Interviewer: Let's start with the two sequences. The target is a PIN domain-containing protein from Actinomycetes, and the binder is a nanobody. Both chains are numbered sequentially, without an antibody scheme.
Target: MSGTWVLDSEALSLYLRGDRAMTARLAVASKRDVRVITSAATIVEADPQGAHTARLAWALSRLVVEPVTKETAKEAITRMKDSGRTGGHKYALDAIVAATARAAQPPVTVLTSDLDDLKPLCGKQVEVRQV
Starting nanobody: QVQLVESGGGSVQAGGSLRLSCAASGYTSNILLIAWFRQAPGKGDERVAVILTSLGITNYADSVKGRFTISQDNAKNTVYLQMNSLKPEDTALYYCASLKKLPSGGAELNWGQGTQVTVSS

This is the structural model for those sequences.
């Protein structure tokens, strides 16, 4: 059964900028019927750094973008508390990524450059993979 | 489809301020975020500010942090860019973009036509 990949802000930034490895990785997801999602909050945090507007439109059209709902926000708060990550806004965006992943159709993998931050927030039910 | 109309551009001297407006109309439900971009002569597009409309979370390009503020008035479907301490390098065509979640599951990016900002020394 196909699953879900969730992009954090660093993975999304690579994709928006046209990083070849990330673009190839997402092409593999498409071939395998893997749903690739990101949070709208992740798009706010991501750095498109000079990407042409046509690239941005194309890249975003190929993703499922999830809103941040009250339920997502509540779960993000819970994840910060349960993992001991209560240092204010520092973890809020990662917690939103984790909450988004925990609500997605399993099996779920979060693509990130920072395993140490995401693994505790995501918990055991979500695979976290470095990109 | 979402239509975006920018206004508030013009000419100012360095150190001055302007407030840009981005009015959204049409099927505006499910707009997830609105961003301001600028295109300066001889340069590519730069996202200068973005707001997550549901929660008001914002982000800014380093070049404008502390000088520009994005805000919204949901009752008017309008997003603003307050630009203070303007510099000649802020001269650009400023335009807004919306990202809307479609019923099909995809996302749609829409662009406005833009409003010119010119900052003279």
Where on the target does the nanobody sit?

Designer: On a largely greasy surface. Two target helices supply A40, A41, I43, V44 and E45, then T53, L56, A57, L60 and S61. Next to them lie the strand residues V64, V65 and E66 and the loop residues A46, P48, L63, P67 and V68. On the binder, L32 and L33 come from CDR1, V50, L52 and L55 from CDR2, and L99 and L109 from CDR3, all making greasy contacts. The side chains of R47, N59 and K101 hydrogen-bond to the target's backbone. No experiment stands behind any of this: the structures and the binding outcomes are all computed, and whether any design really binds is unknown.

Interviewer: The first variant is L33->I + L109->F. Is it worse at binding than the parent sequence?

Designer: No, the two are predicted to be comparable, so the parent sequence stays. In CDR1, L33 rests on target I43, while I33 touches A40, I43 and V44. In CDR3, L109 covers target L56, A57 and L60, while F109 covers T53, L56 and A57. Binder K101 also loses its packing on target P67. Both new side chains are still greasy, which may be why contacts are traded at little cost. The substitutions came together, so neither can be judged alone.

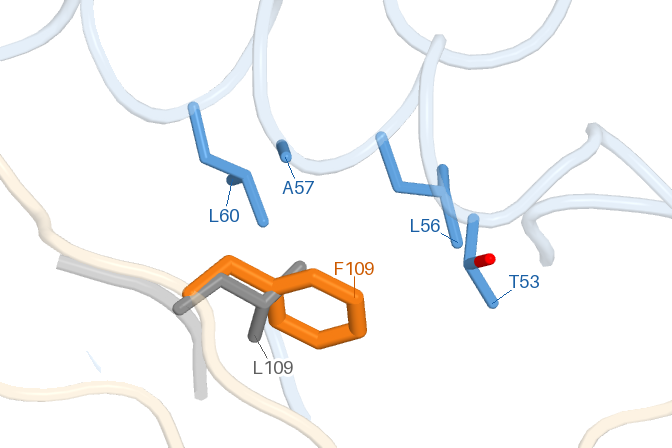
Close-up of L109->F near target T53, L56, A57 and L60, with the old side chain gray, the new one orange and the target's residues blue. The close-ups each come from a single predicted structure, whose polar contacts are dashed; the text goes by what most predictions agree on, which may be fewer bonds.

Interviewer: Next is G105->W in CDR3. Favourable or unfavourable for binding?

Designer: Neither; it looks neutral in the predictions, and the parent sequence is unchanged. G105 only grazes target L63, V64 and V65. W105 settles against V64. That adds a large aromatic surface but just one firm contact, perhaps too little to matter.

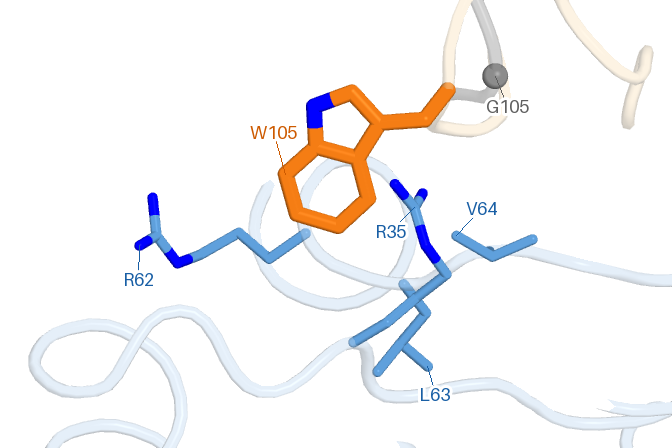
Close-up of G105->W, with target R35, R62, L63 and V64 drawn.

Interviewer: Now L52->I in CDR2. Would you expect it to destabilise the binder–target complex?

Designer: Yes, the complex is predicted to be strongly destabilised, so the substitution is dropped. L52 touches target A40, A41, V44 and V68. I52 can't be placed reliably in the model, so there are no new contacts to compare. Isoleucine is as greasy as leucine and the same size, so the likelier culprit is its different shape.

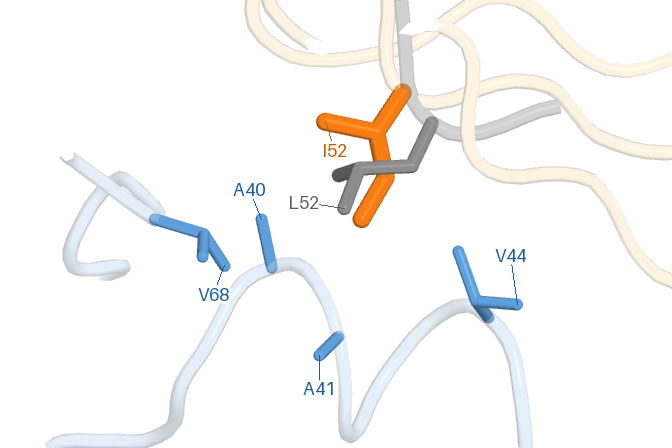
Close-up of L52->I, with target A40, A41, V44 and V68 drawn.

Interviewer: Then I51->Q + L99->D. Is this variant worse than the parent sequence?

Designer: Yes, much worse by prediction, and the parent sequence stands. Residue 51, in CDR2, has no steady target contact before or after. In CDR3, L99 packs against target L60, whereas D99 lies against A40 and hydrogen-bonds to the backbone of V68, in a different overall pose. A negative charge probably suits this greasy surface poorly, though the pair doesn't separate the two effects.

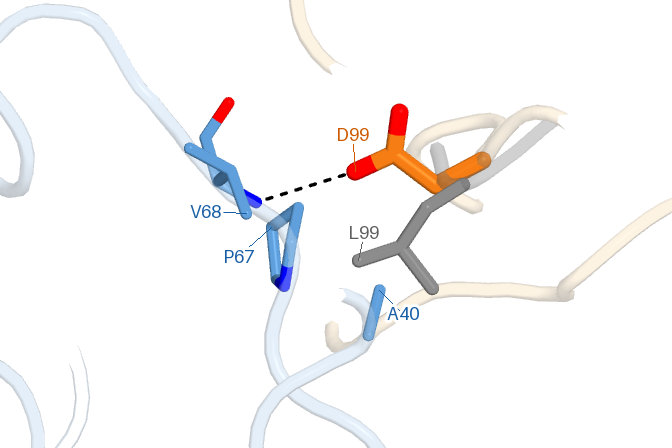
Close-up of L99->D, with the old binder laid onto the new pose and target A40, P67 and V68 drawn.

Interviewer: What about V50->A + L109->G: favourable or unfavourable?

Designer: Strongly unfavourable, by prediction, so neither substitution is kept. V50, in CDR2, packs on target V44, and L109 on L56, A57 and L60. Neither replacement has a trustworthy position in the model. Both substitutions remove greasy bulk, which is a plausible reason for the loss, but the blame can't be divided between them.

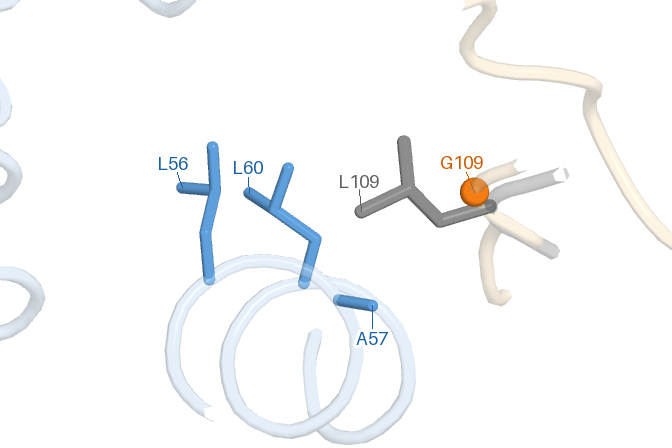
Close-up of L109->G, with target L56, A57 and L60 drawn.

Interviewer: And K100->Y + L109->A? Does that destabilise the complex?

Designer: Yes, the predicted complex is likely destabilised, and by a large margin. The parent sequence holds. K100, in CDR3, has no steady contact to lose, while L109 has its three: target L56, A57 and L60. The model is unsure where Y100 and A109 go. The smaller alanine probably covers less of the greasy patch, but Y100 could also contribute.

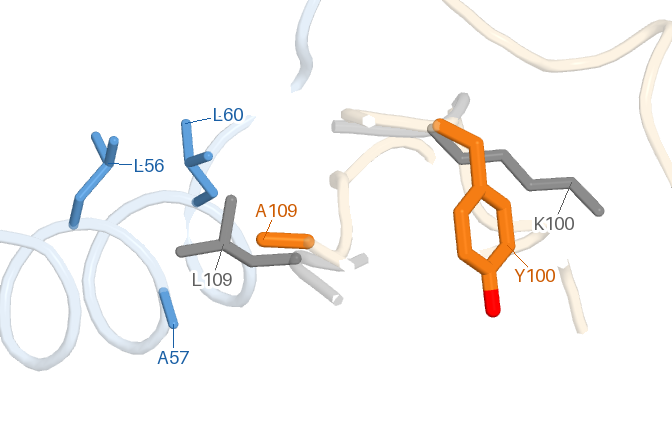
Close-up of L109->A + K100->Y, with target L56, A57 and L60 drawn.

Interviewer: L109->F returns, this time without the change at L33. Is it worse than the parent sequence?

Designer: Yes, much worse in the predictions, and it isn't carried forward. L109 packs on target L56, A57 and L60, but F109 on its own gets no dependable placement. Alongside I33, the same phenylalanine came out level with the parent sequence. Its effect therefore seems to depend on its surroundings, and the contacts don't show why.

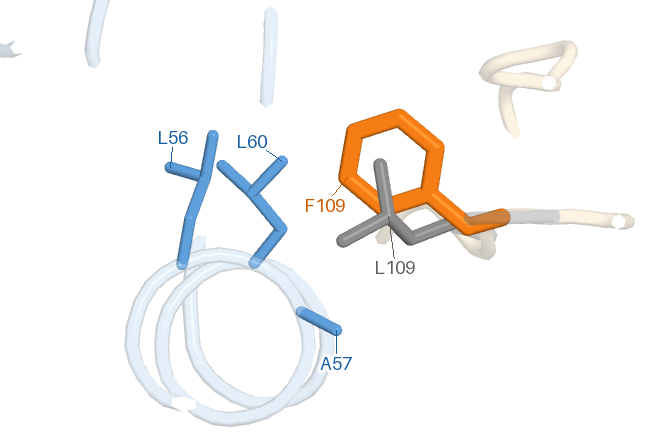
Close-up of L109->F as a single substitution, with target L56, A57 and L60 drawn.

Interviewer: Now G106->T in CDR3. Favourable or not?

Designer: Favourable, by prediction, and G106->T becomes part of the parent sequence. G106 merely brushes target L63, while T106 packs against it. Neighbouring A107 also gains contact with L60. There are losses: L32 and K101 leave target P67, and L52 leaves V68. The likely benefit is a side chain filling space that glycine leaves empty.

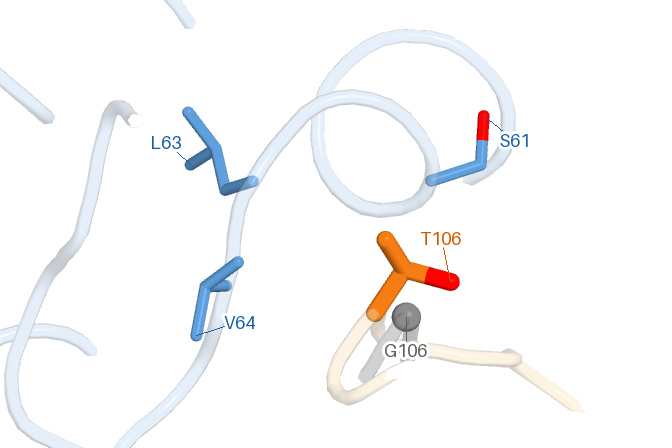
Close-up of G106->T, with target S61, L63 and V64 drawn.

Interviewer: On that new parent sequence, V50->Y + L109->Y. Would you expect it to destabilise the complex?

Designer: Yes, destabilisation is predicted, so T106 stays and the two tyrosines go. Y50 keeps V50's contact with target V44, adds E45 and hydrogen-bonds to it. Y109 touches I43, L56 and L60 but gives up A57. The pose shifts: binder F37 moves from target L56 to Q49, D45 loses T53, and L33 trades I43 for A40 and V44. The two bulkier side chains may not fit without that shift.

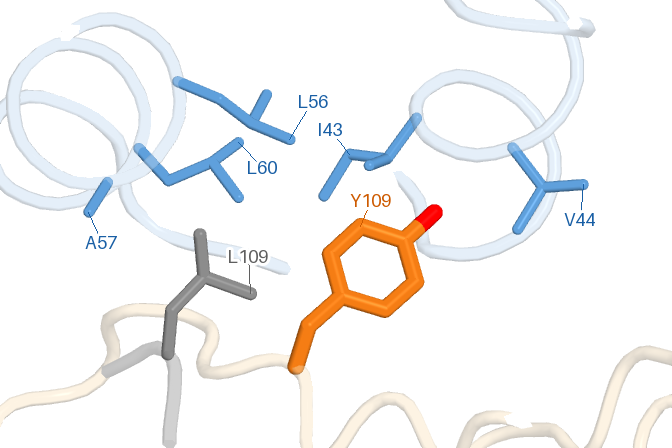
Close-up of L109->Y, with target I43, V44, L56, A57 and L60 drawn.

Interviewer: L109->H, by itself. Is that worse than the parent sequence?

Designer: Yes, far worse, according to the predictions, and it is set aside. L109 still has target L56, A57 and L60 around it, whereas H109 can't be positioned with confidence. Histidine is more polar than leucine, so it is probably a poor match for those greasy neighbours.

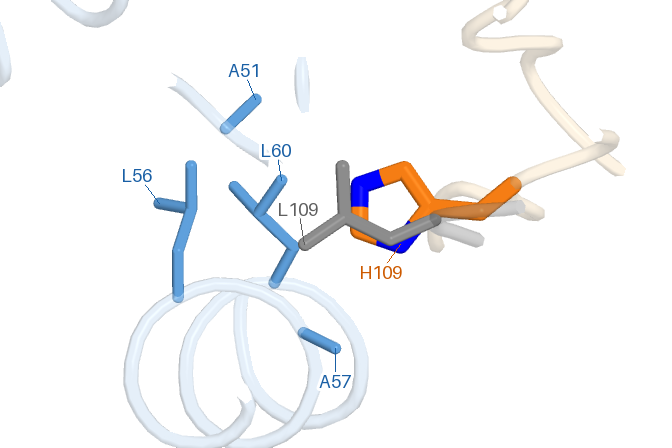
Close-up of L109->H, with target A51, L56, A57 and L60 drawn.

Interviewer: L55->F, in CDR2. Favourable or unfavourable?

Designer: Neither; the predicted effect is neutral, and L55 remains. L55 packs on target V68. F55 keeps that contact and reaches T69 and A73, while binder L52 picks up V68 as well. The contacts don't explain why this wider reach brings no predicted gain.

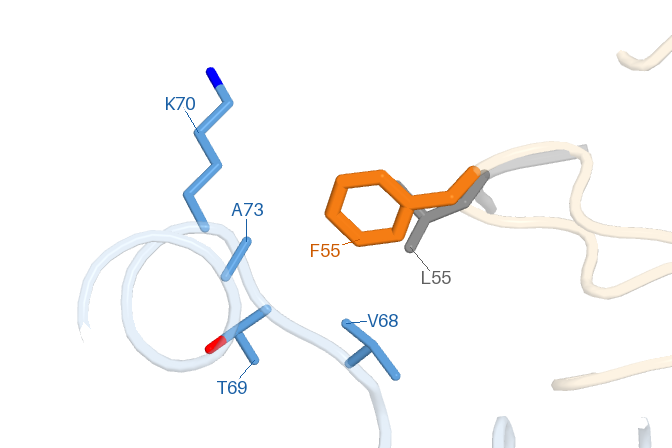
Close-up of L55->F, with target V68, T69, K70 and A73 drawn.

Interviewer: Next, L33->V + K101->R. Does this pair destabilise the complex?

Designer: No, the complex is predicted to be stabilised, and both substitutions join the parent sequence. V33 packs on target V44 where L33 packed on I43. In CDR3, R101 keeps K101's salt bridge with target E66 and its hydrogen bond to the backbone of V65, and swaps packing on V65 for P67. It also comes near R35, a like charge. L32 gains P67, and L52 loses V44. Keeping a positive charge beside E66 probably helps, but the pair doesn't show which substitution brings the gain.

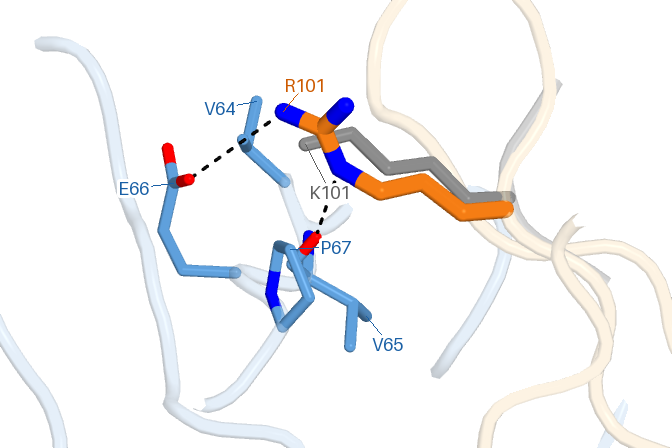
Close-up of K101->R, with target V64, V65, E66 and P67 drawn.

Interviewer: From there, N59->W + G105->V. Is it worse than the parent sequence?

Designer: Yes, much worse as predicted, so both are left out. N59, in CDR2, packs on target V44 and hydrogen-bonds to its backbone; W59 only packs. V105 adds contact with V64 and keeps the backbone-to-backbone hydrogen bond with V65, and L52 regains V44. The hydrogen bond lost at position 59 is a likely cause, though a part for V105 can't be excluded.

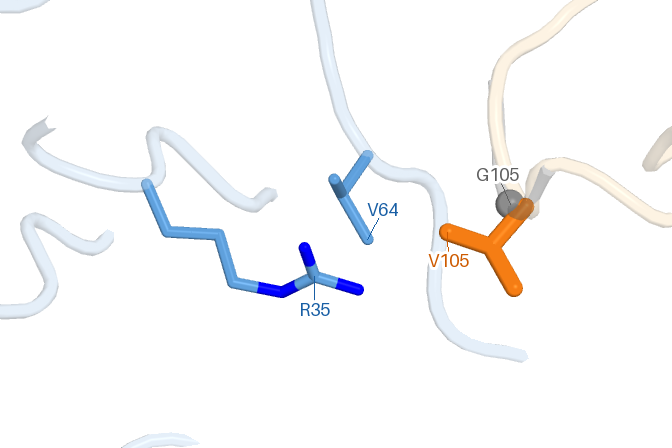
Close-up of G105->V, with target R35 and V64 drawn.

Interviewer: A107->G, in CDR3. Favourable or unfavourable for binding?

Designer: Favourable in the predictions, and G107 is carried forward. A107 packs on target L60. G107 instead forms backbone-to-backbone hydrogen bonds with L60 and L63. T106 gains contact with S61, and R101 is no longer close to R35. With no side chain in the way, the two backbones can perhaps come together more easily.

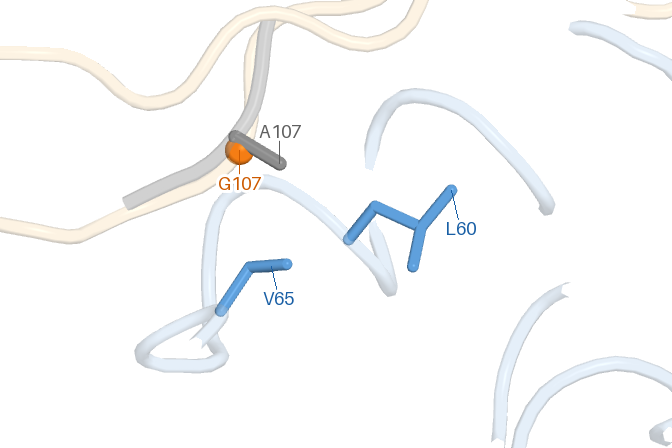
Close-up of A107->G, with target L60 and V65 drawn.

Interviewer: Then L52->I + T106->I. Would that destabilise the complex?

Designer: Yes, strongly, by prediction, so L52 and T106 both stay. I52 holds target A40 and A41 but trades V68 for V44. I106 keeps S61 and L63 and adds V64, and W111 gains L56. Elsewhere, L32 loses A40, V33 loses V44 and D45 loses T53. The earlier failure of L52->I alone makes I52 a suspect, but T106->I isn't tested separately.

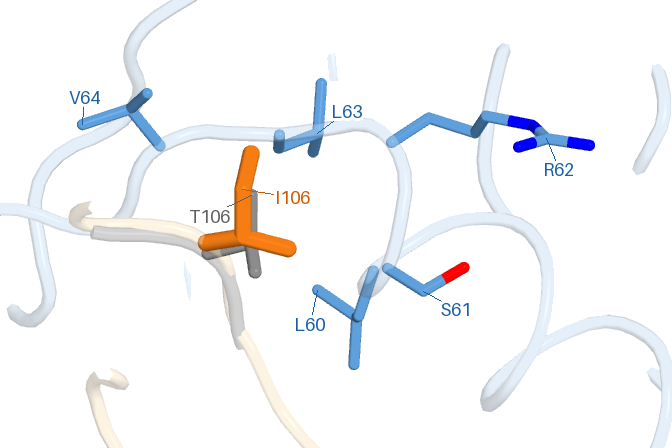
Close-up of T106->I, with target L60, S61, R62, L63 and V64 drawn.

Interviewer: L99->R. Is that variant worse than the parent sequence?

Designer: Yes, much worse, the predictions say, and L99 is retained. It now packs on target I43, L60 and V65, while R99 has no settled position in the model. A positive charge among three greasy residues is the probable problem.

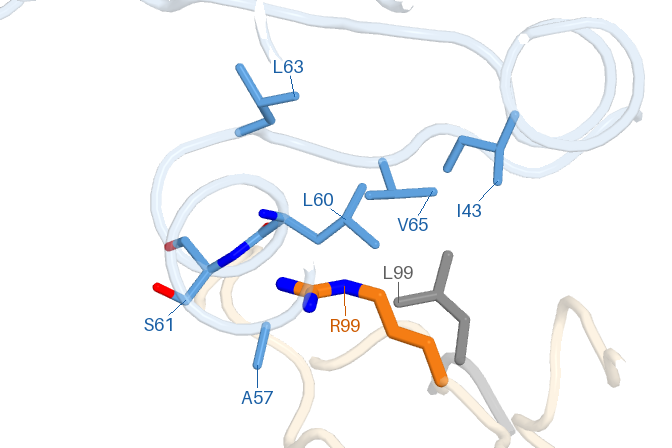
Close-up of L99->R, with the variant laid onto the earlier design's pose and target I43, A57, L60, S61, L63 and V65 drawn.

Interviewer: And L52->Y: favourable or unfavourable?

Designer: Strongly unfavourable, as modelled, so the parent sequence keeps L52. The leucine packs on target A40, A41 and V68, and Y52 can't be placed reliably. Tyrosine is larger and more polar, which may be too much for this spot.

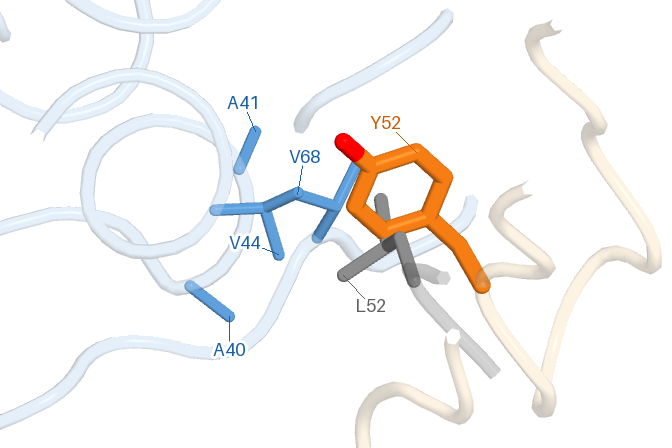
Close-up of L52->Y, with target A40, A41, V44 and V68 drawn.

Interviewer: I51->Q again, now without a change at L99. Does it destabilise the complex?

Designer: No, predicted stability stays about the same, and I51 remains. Both I51 and Q51 just skim target V44. With so little contact at stake, swapping a greasy side chain for a polar one probably matters little here.

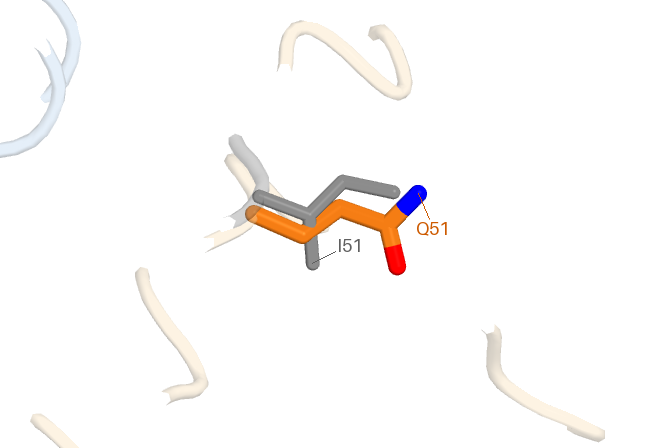
Close-up of I51->Q, where no target residue is close enough to be drawn.

Interviewer: So which sequence is the overall best?

Designer: The one carrying L33->V, K101->R, G106->T and A107->G. It is predicted to be far better than the starting nanobody.
Final nanobody: QVQLVESGGGSVQAGGSLRLSCAASGYTSNILVIAWFRQAPGKGDERVAVILTSLGITNYADSVKGRFTISQDNAKNTVYLQMNSLKPEDTALYYCASLKRLPSGTGELNWGQGTQVTVSS

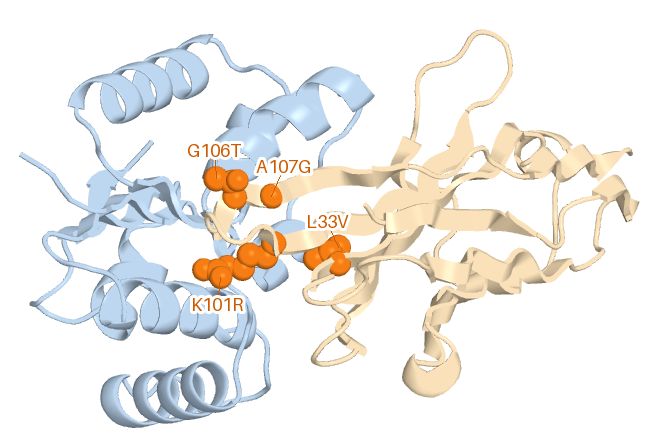
The whole final complex, with the target pale blue, the binder pale orange and the side chains that differ from the start shown as orange spheres.

Interviewer: What does this target want from a binder?

Designer: The predictions favor a greasy core with a few well-placed polar contacts. Leucine is the safest choice at 52, against target A40, A41 and V68: isoleucine and tyrosine both fail there alone. It is also safest at 109, against L56, A57 and L60. Histidine and phenylalanine fail there alone, glycine, alanine and tyrosine fail in pairs, and phenylalanine holds level only beside I33. Position 99 wants a greasy side chain near I43, L60 and V65. Arginine fails there, and aspartate does too, though in a pair.

Around that core, position 101 suits a positive charge facing E66, and N59 is worth keeping for its hydrogen bond to the backbone of V44, though its replacement was only tried in a pair. R47 makes similar bonds to I43, V44 and A46 but is never varied. Threonine at 106 and glycine at 107 are each favored on their own, while valine at 33 is supported only together with R101. Positions 51 and 55 look tolerant of the single changes tried.

Avoid charge in the greasy core, and don't assume that more contacts, or a similar greasy side chain, will mean better predicted binding.